Biochemist: The target is an N-acetyltransferase from the Brucella/Ochrobactrum group, possibly just one domain of it, and the binder is a 69-residue minibinder.

Target: MIETALFGWQPVRGSHSIIGEFVCKIVFDDPYALDKYAAMGFFEDGELIAGVLFHNWHPESGVMEMTAGSSSKRWLNRRTLQQIMSLVFDGFKNQLVVMRVSDRNQNMIRIARAYGFSETFIPRLRGRDEGEFIFTLTDDDWRNGRFFKASIDR

Starting design: MSEEEKLEELLEEALEYVEKNKDKVSTVEEAEKMIEKLEKKLVKKYGVDEEDARLDFVLALVMLLDSLQ

Here is the predicted structure of the unmutated complex.
Amino acid sequence: MIETALFGWQPVRGSHSIIGEFVCKIVFDDPYALDKYAAMGFFEDGELIAGVLFHNWHPESGVMEMTAGSSSKRWLNRRTLQQIMSLVFDGFKNQLVVMRVSDRNQNMIRIARAYGFSETFIPRLRGRDEGEFIFTLTDDDWRNGRFFKASIDR
Amino acid sequence: MSEEEKLEELLEEALEYVEKNKDKVSTVEEAEKMIEKLEKKLVKKYGVDEEDARLDFVLALVMLLDSLQ
Repeated sequence: MIETALFGWQPVRGSHSIIGEFVCKIVFDDPYALDKYAAMGFFEDGELIAGVLFHNWHPESGVMEMTAGSSSKRWLNRRTLQQIMSLVFDGFKNQLVVMRVSDRNQNMIRIARAYGFSETFIPRLRGRDEGEFIFTLTDDDWRNGRFFKASIDR
Repeated sequence: MSEEEKLEELLEEALEYVEKNKDKVSTVEEAEKMIEKLEKKLVKKYGVDEEDARLDFVLALVMLLDSLQ
């Protein structure tokens, strides 16, 4: 069973660093690459196996970036994706979410495309030999998408 | 059975198949073909819309590709 833990935009420093360092080490090879974020951690049998950091938040425009890192692929399913999107769009009241994905991360590219993100490729954004996809999803695309689930109270 | 319940069972079956058969593929192309065949079989078995199940088979493919590394 995948268990989740959420730490809000102004988390206690200790709890903030556990998930943030995990994700930032995986994604950026620097556990301290980001210094302000909300964090969702995904645990299997008490072990942290994935996290999503919500950062670069512009509440005035309703835009937020998210960055995910994992040591196991078992954390992604319809329930965990719904939890992530609900936090971004309903919890933080955003109208657009952004993911930046290295062109070397084919698995995340496959997932983003299958989920219904729009994409723009920018060559050399990560270095001379590495481009980056900018994936975006609007709240309208999410709520009208194939994978949106209305409230469990029907 | 609800559509959601069908899709949950479908994903569980797909992941089980991947775990059982991961040693039968060694390239990305072979993994993609395995998942494509599995998709056709399970979409028919569970009676779900193929587009609704597309994400679940991408998740199964990603799991299979991770095992090649």

How does the binder sit?

Structural biologist: Mostly on its third helix, which lies against the target's stretch from Lys73 to Arg78 and a helix bearing Arg110, Ile111, Ala114 and Tyr115. The binder's first helix adds contacts, and its acidic residues meet the target's Arg78, Arg146 and Lys149. These structures are computed rather than measured, as is every effect, which comes from comparing predicted interfaces.

Biochemist: Start with Leu59Ile, in the binder's third helix.

Structural biologist: Leu59 rests against the target's Leu76 and Ile111. The variant ranks better and becomes the running best. Isoleucine keeps Leu76 but lets go of Ile111, so the contacts don't explain the gain; its branching may simply fit the space better.

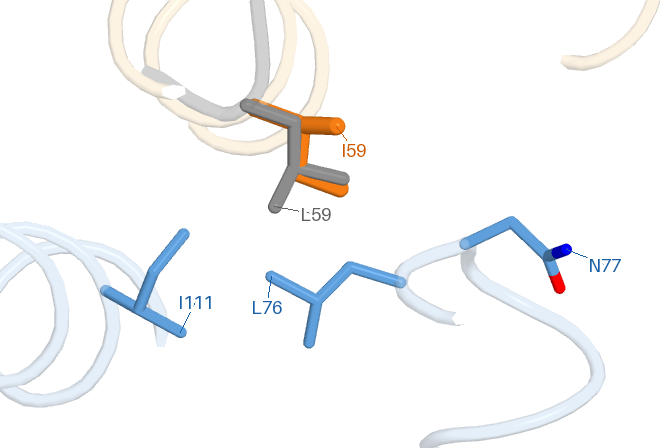
Leu59Ile near the target's Leu76, Asn77 and Ile111, with the old side chain gray, the new one orange and target residues blue. Only one of the repeated predictions is pictured each time, with dashes for its possible hydrogen bonds; the text follows the consensus of the predictions, so the two can differ.

Biochemist: What about Leu11Asp, in the first helix?

Structural biologist: Leu11 leans on the target's Asn77. Computed binding goes down sharply. Aspartate finds no lasting partner, and the binder's Met63 loses the target's Lys73 and Arg74. A short, charged side chain probably removes packing that steadies this side of the interface.

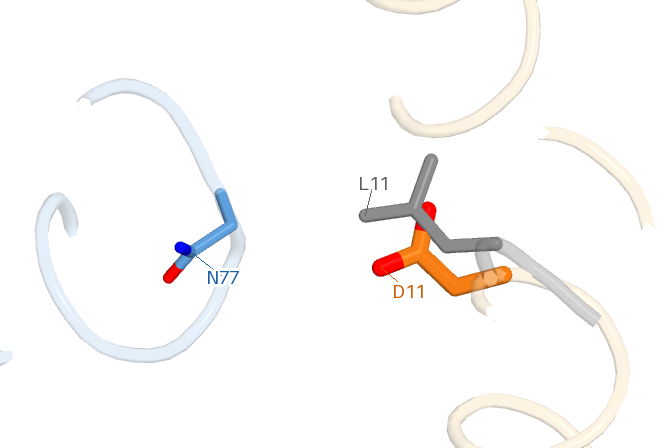
Leu11Asp beside the target's Asn77.

Biochemist: And Leu65Tyr, near the end of the third helix?

Structural biologist: Leu65 lies against the target's Arg110. This variant ranks far worse. Tyrosine still touches Arg110, and the binder's Asp66 gains a hydrogen bond to the target's Asn107, but Met63 loses its contact with Arg74. Perhaps the bulky ring shifts the helix end.

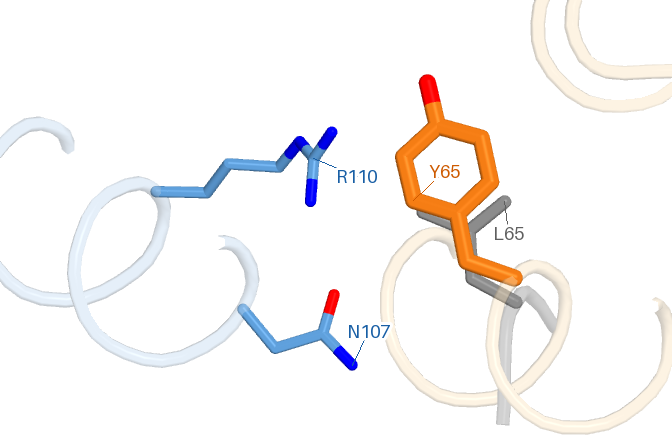
Leu65Tyr with the target's Asn107 and Arg110.

Biochemist: How does Met63Tyr fare?

Structural biologist: Met63 sits against the target's Lys73 and Arg74. Computed binding goes up, and the change joins Ile59 in the running best. Tyrosine has the same partners. A flat aromatic ring plausibly gives their long, positively charged side chains a better surface than flexible methionine does.

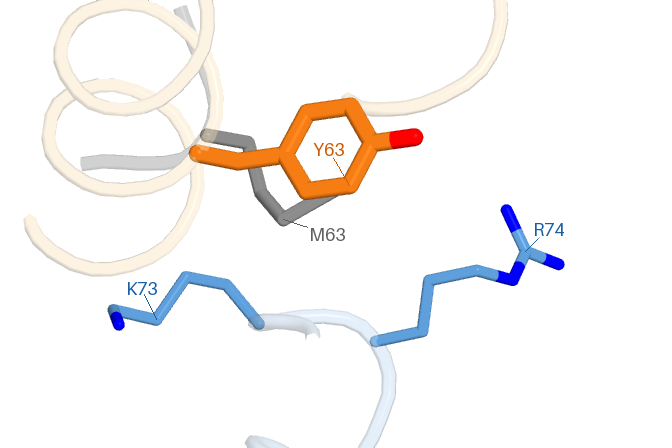
Met63Tyr beside the target's Lys73 and Arg74.

Biochemist: What happens with Asp52Gln?

Structural biologist: Asp52, early in the third helix, forms a salt bridge with the target's Arg146, while its backbone hydrogen-bonds to Arg78. Computed binding goes down a long way. Glutamine keeps the backbone bond, touches Arg146 and hydrogen-bonds to that arginine's backbone. But the salt bridge is gone, as is the one from the binder's Asp49 to Arg146. Neutral contacts apparently cannot replace the charge pairing.

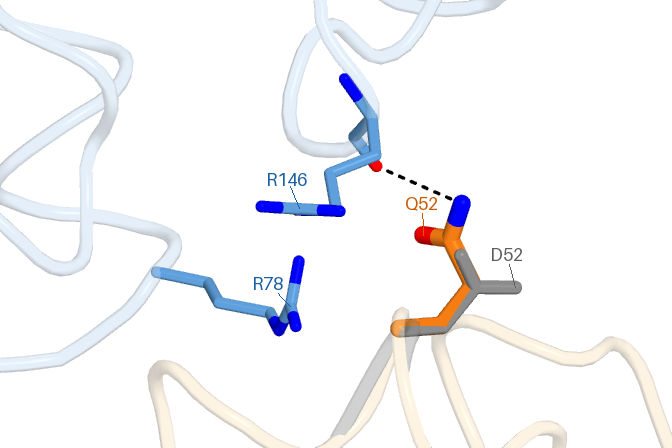
Asp52Gln with the target's Arg78 and Arg146.

Biochemist: And Asp52Val?

Structural biologist: Again the starting point is aspartate, linked to Arg146 and Arg78. The variant ranks worse, though less severely than with glutamine. The backbone bond survives, and the binder's Leu55 picks up the target's Leu81, but positions 49 and 52 both lose their bridges to Arg146. The missing negative charge is the likely common cause.

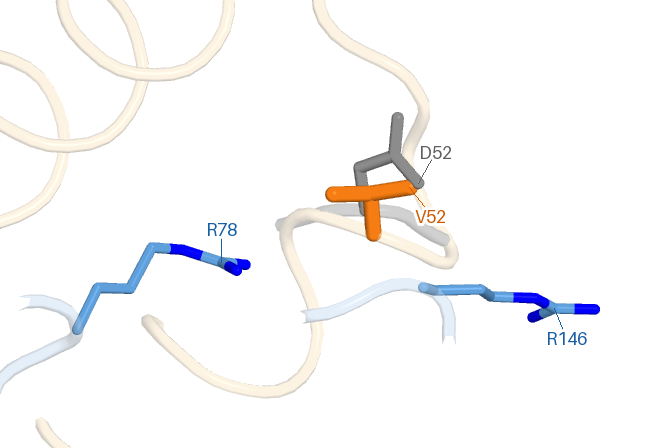
Asp52Val with the target's Arg78 and Arg146.

Biochemist: What does Leu55Lys do, a turn further along?

Structural biologist: Leu55 nestles among the target's Ala114, Tyr115 and Phe147. With lysine, the design ranks far worse. Only the Tyr115 contact remains there, while the binder's Glu4 parts from the target's Lys149, and Glu51 stops resting on Arg146. Putting a charge into this hydrophobic patch is probably costly, and seems to loosen the surroundings too.

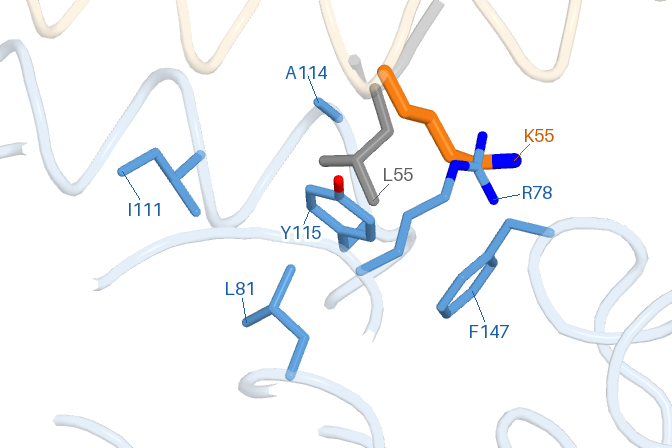
Leu55Lys among the target's Leu81, Ala114, Tyr115 and Phe147.

Biochemist: And Leu55Phe?

Structural biologist: This replaces the same leucine on Ala114, Tyr115 and Phe147. Computed binding goes down, though less than with lysine. Phenylalanine keeps those partners and also reaches the target's Leu81, so the contacts alone don't account for the drop. I infer that shape matters as well as hydrophobicity, and that a rigid ring fits less comfortably.

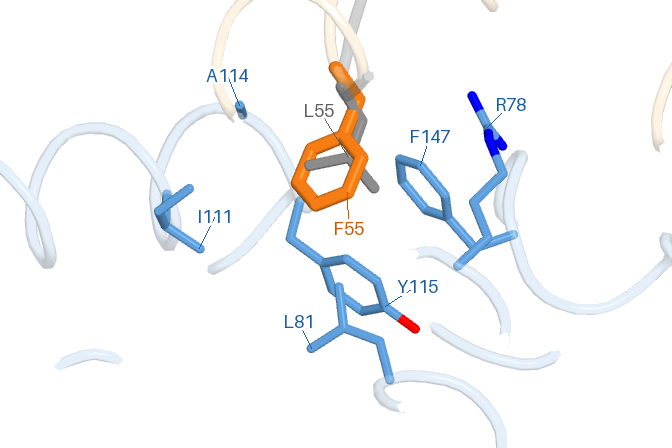
Leu55Phe among the target's Leu81, Ala114, Tyr115 and Phe147.

Biochemist: What about Glu4Gln, at the start of the first helix?

Structural biologist: Glu4 lies against the target's Lys149 and forms a salt bridge with it. The ranking is about the same, and Glu4 stays. Glutamine gives up Lys149 and only grazes the target's Ala150 and Ser151. That bridge probably contributes little, as is common for charge pairs at an interface's edge, where water competes.

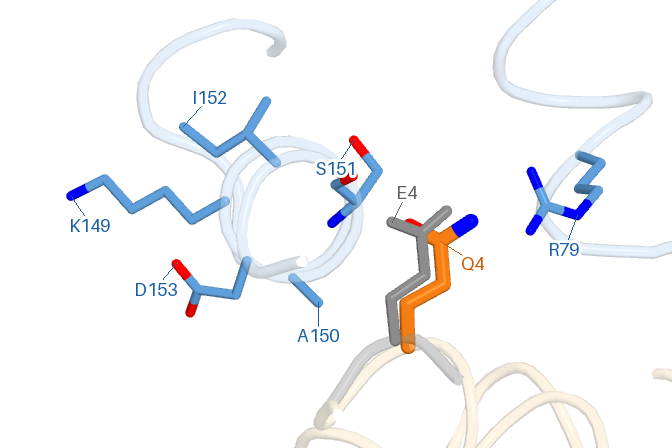
Glu4Gln near the target's Lys149, Ala150 and Ser151.

Biochemist: How about Asp52Lys?

Structural biologist: The running best still has aspartate here, paired with Arg146 and backbone-bonded to Arg78. The variant ranks worse. Lysine retains just the backbone bond, and the bridges from the binder's Asp49 and Glu4 vanish too. Charge reversal hurts less than glutamine does, so repulsion can't be the whole explanation. What all these replacements share is the lost ionic pairing with Arg146.

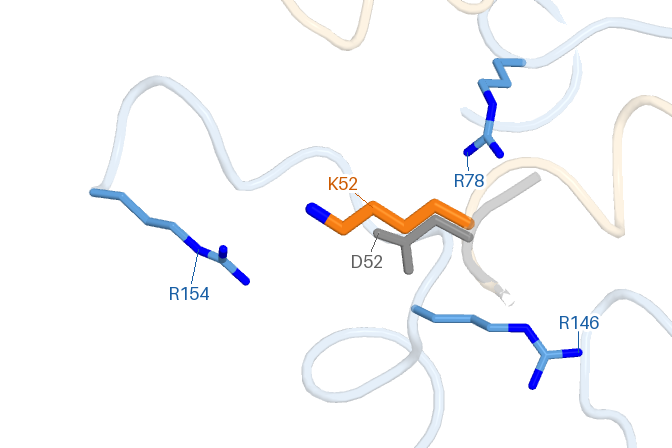
Asp52Lys near the target's Arg78, Arg146 and Arg154.

Biochemist: What comes of Leu15Tyr, in the first helix?

Structural biologist: Leu15 has no consistent contact with the target. Computed binding goes up, so the running best now carries Tyr15 too. Tyrosine lies against the target's Arg74 and hydrogen-bonds to the backbone of Leu76. Meanwhile the binder's Val62 and Asp66 leave Lys73, and Asp66 instead touches Ser72 and hydrogen-bonds to Asn107. The gain likely comes from a side chain long enough to reach the target's loop, offering both a ring and a hydroxyl.

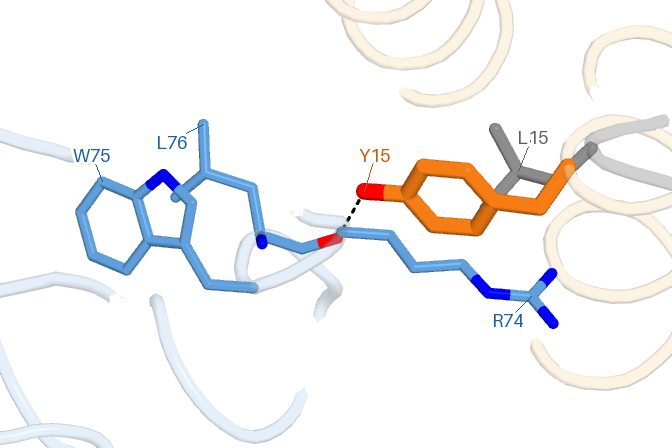
Leu15Tyr beside the target's Arg74, Trp75 and Leu76.

Biochemist: And Arg54Lys?

Structural biologist: Arg54 is in the third helix but doesn't reliably touch the target. Computed binding is essentially unchanged, and arginine stays. Lysine finds no partner either. A salt bridge that the running best makes between its Glu51 and the target's Arg146 disappears, apparently at little cost.

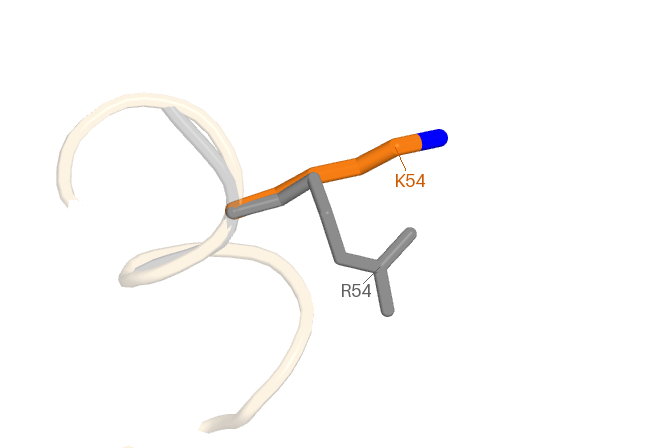
Arg54Lys, with no target residue close enough to be drawn.

Biochemist: What of Asp23Gly?

Structural biologist: Asp23, late in the first helix, has no regular partner on the target. The variant ranks about level and isn't kept. Glycine makes no contact either, while the binder's Glu51 loses its bridge to Arg146 and Asp66 leaves Ser72. The position is presumably too remote to matter much.

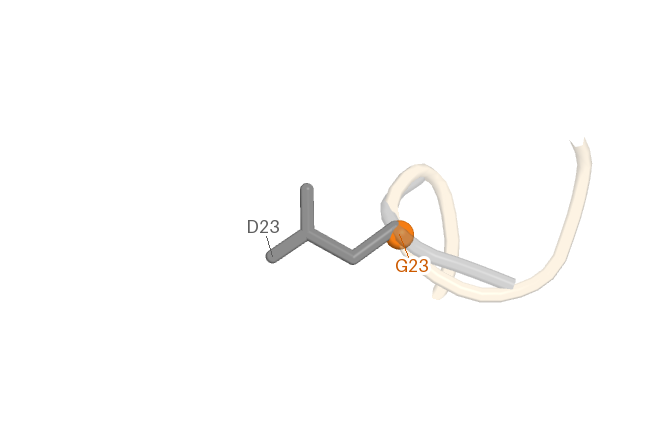
Asp23Gly, with no target residue near enough to be shown.

Biochemist: How does Asp56Pro turn out?

Structural biologist: Asp56, within the third helix, forms a salt bridge with the target's Arg78. Computed binding goes down steeply. Proline holds no contact with the target, and the binder also loses Asp52's backbone bond to Arg78 and Asp66's contact with Ser72. Proline both removes the charge and lacks the backbone amide hydrogen that a helix relies on. Either could be responsible, and this variant can't separate them.

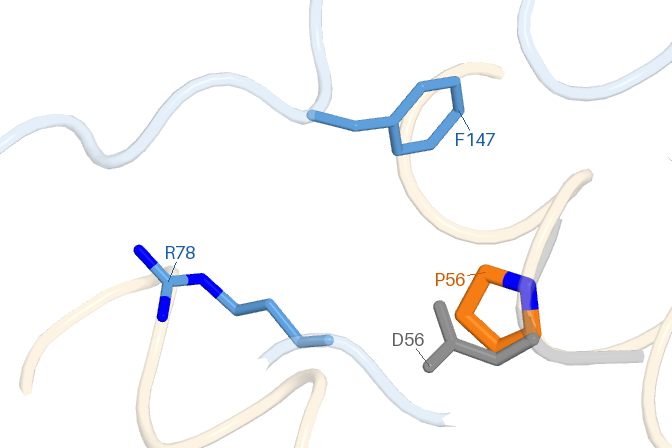
Asp56Pro near the target's Arg78 and Phe147.

Biochemist: What about Glu19Asp?

Structural biologist: Glu19, in the first helix, keeps no stable contact with the target. The ranking hardly moves, so glutamate remains. Aspartate does form a salt bridge with the target's Arg74, and the binder's Leu61 comes to touch Arg110. Arg74 already has binder partners, so another may add little.

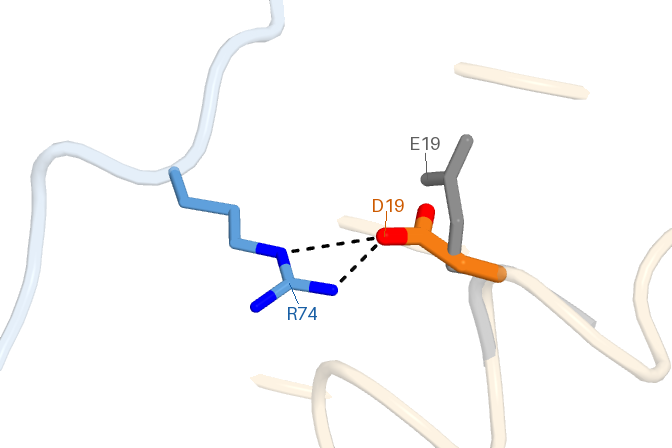
Glu19Asp beside the target's Arg74.

Biochemist: And Asp49Glu, in the loop before the third helix?

Structural biologist: Asp49 makes a salt bridge with the target's Arg146. Computed binding stays about where it is, and the change isn't adopted. The longer glutamate has no persistent target contact, so that bridge looks dispensable. This suggests that the drops at position 52 owe more to losing Asp52 itself than to Asp49's accompanying release.

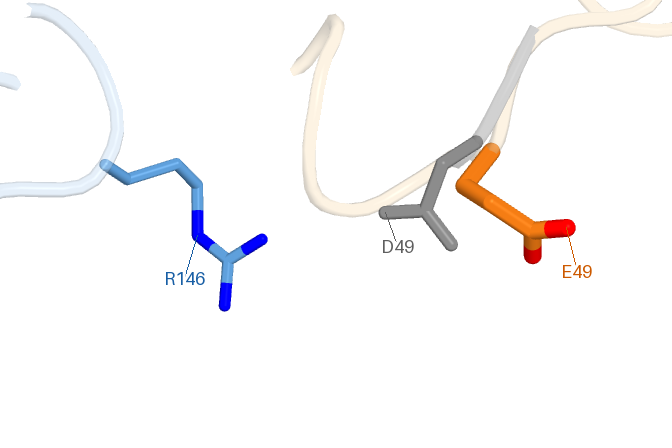
Asp49Glu beside the target's Arg146.

Biochemist: Which design comes out best overall?

Structural biologist: The one with Leu15Tyr + Leu59Ile + Met63Tyr. It ranks far better than the start, and its interface is predicted with confidence. It also shows salt bridges from the binder's Glu12 and Glu16 to the target's Arg74, and from Glu32 to Arg110, though no variant tests them.

Final design: MSEEEKLEELLEEAYEYVEKNKDKVSTVEEAEKMIEKLEKKLVKKYGVDEEDARLDFVIALVYLLDSLQ

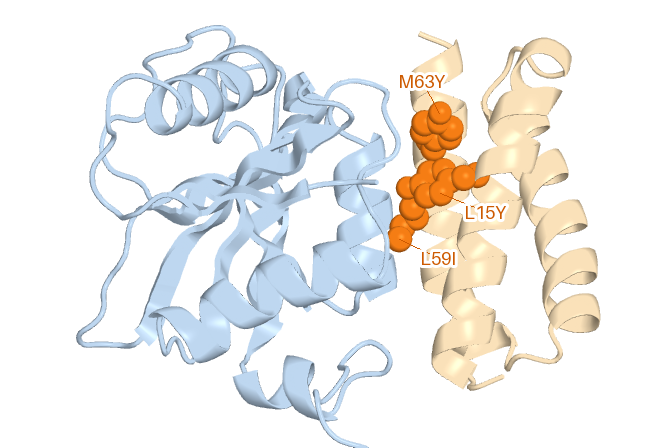
The whole final complex, with the target pale blue, the binder pale orange and side chains that differ from the start as orange spheres.

Biochemist: So what does this target want from a binder?

Structural biologist: The predictions favor a helix with a well-fitted hydrophobic face: leucine at 55 against the target's Ala114, Tyr115 and Phe147, isoleucine at 59 against Leu76, and leucine at 65 against Arg110. The binder's Val58 and Val62 complete that face on Ile111, though neither is varied, and Leu11 supports it from the first helix. Tyrosines at 15 and 63 suit the target's loop around Arg74. Aspartate is favored at 52, facing Arg146, and probably at 56, facing Arg78.

They disfavor removing the negative charge at 52, putting aspartate at 11 or lysine at 55, using larger rings at 55 or 65, and placing proline in the third helix at 56. Positions 4, 19, 23, 49 and 54 tolerate the changes tried. Gaining or losing a peripheral salt bridge does little to predicted binding, so the fit of the central side chains deserves attention first.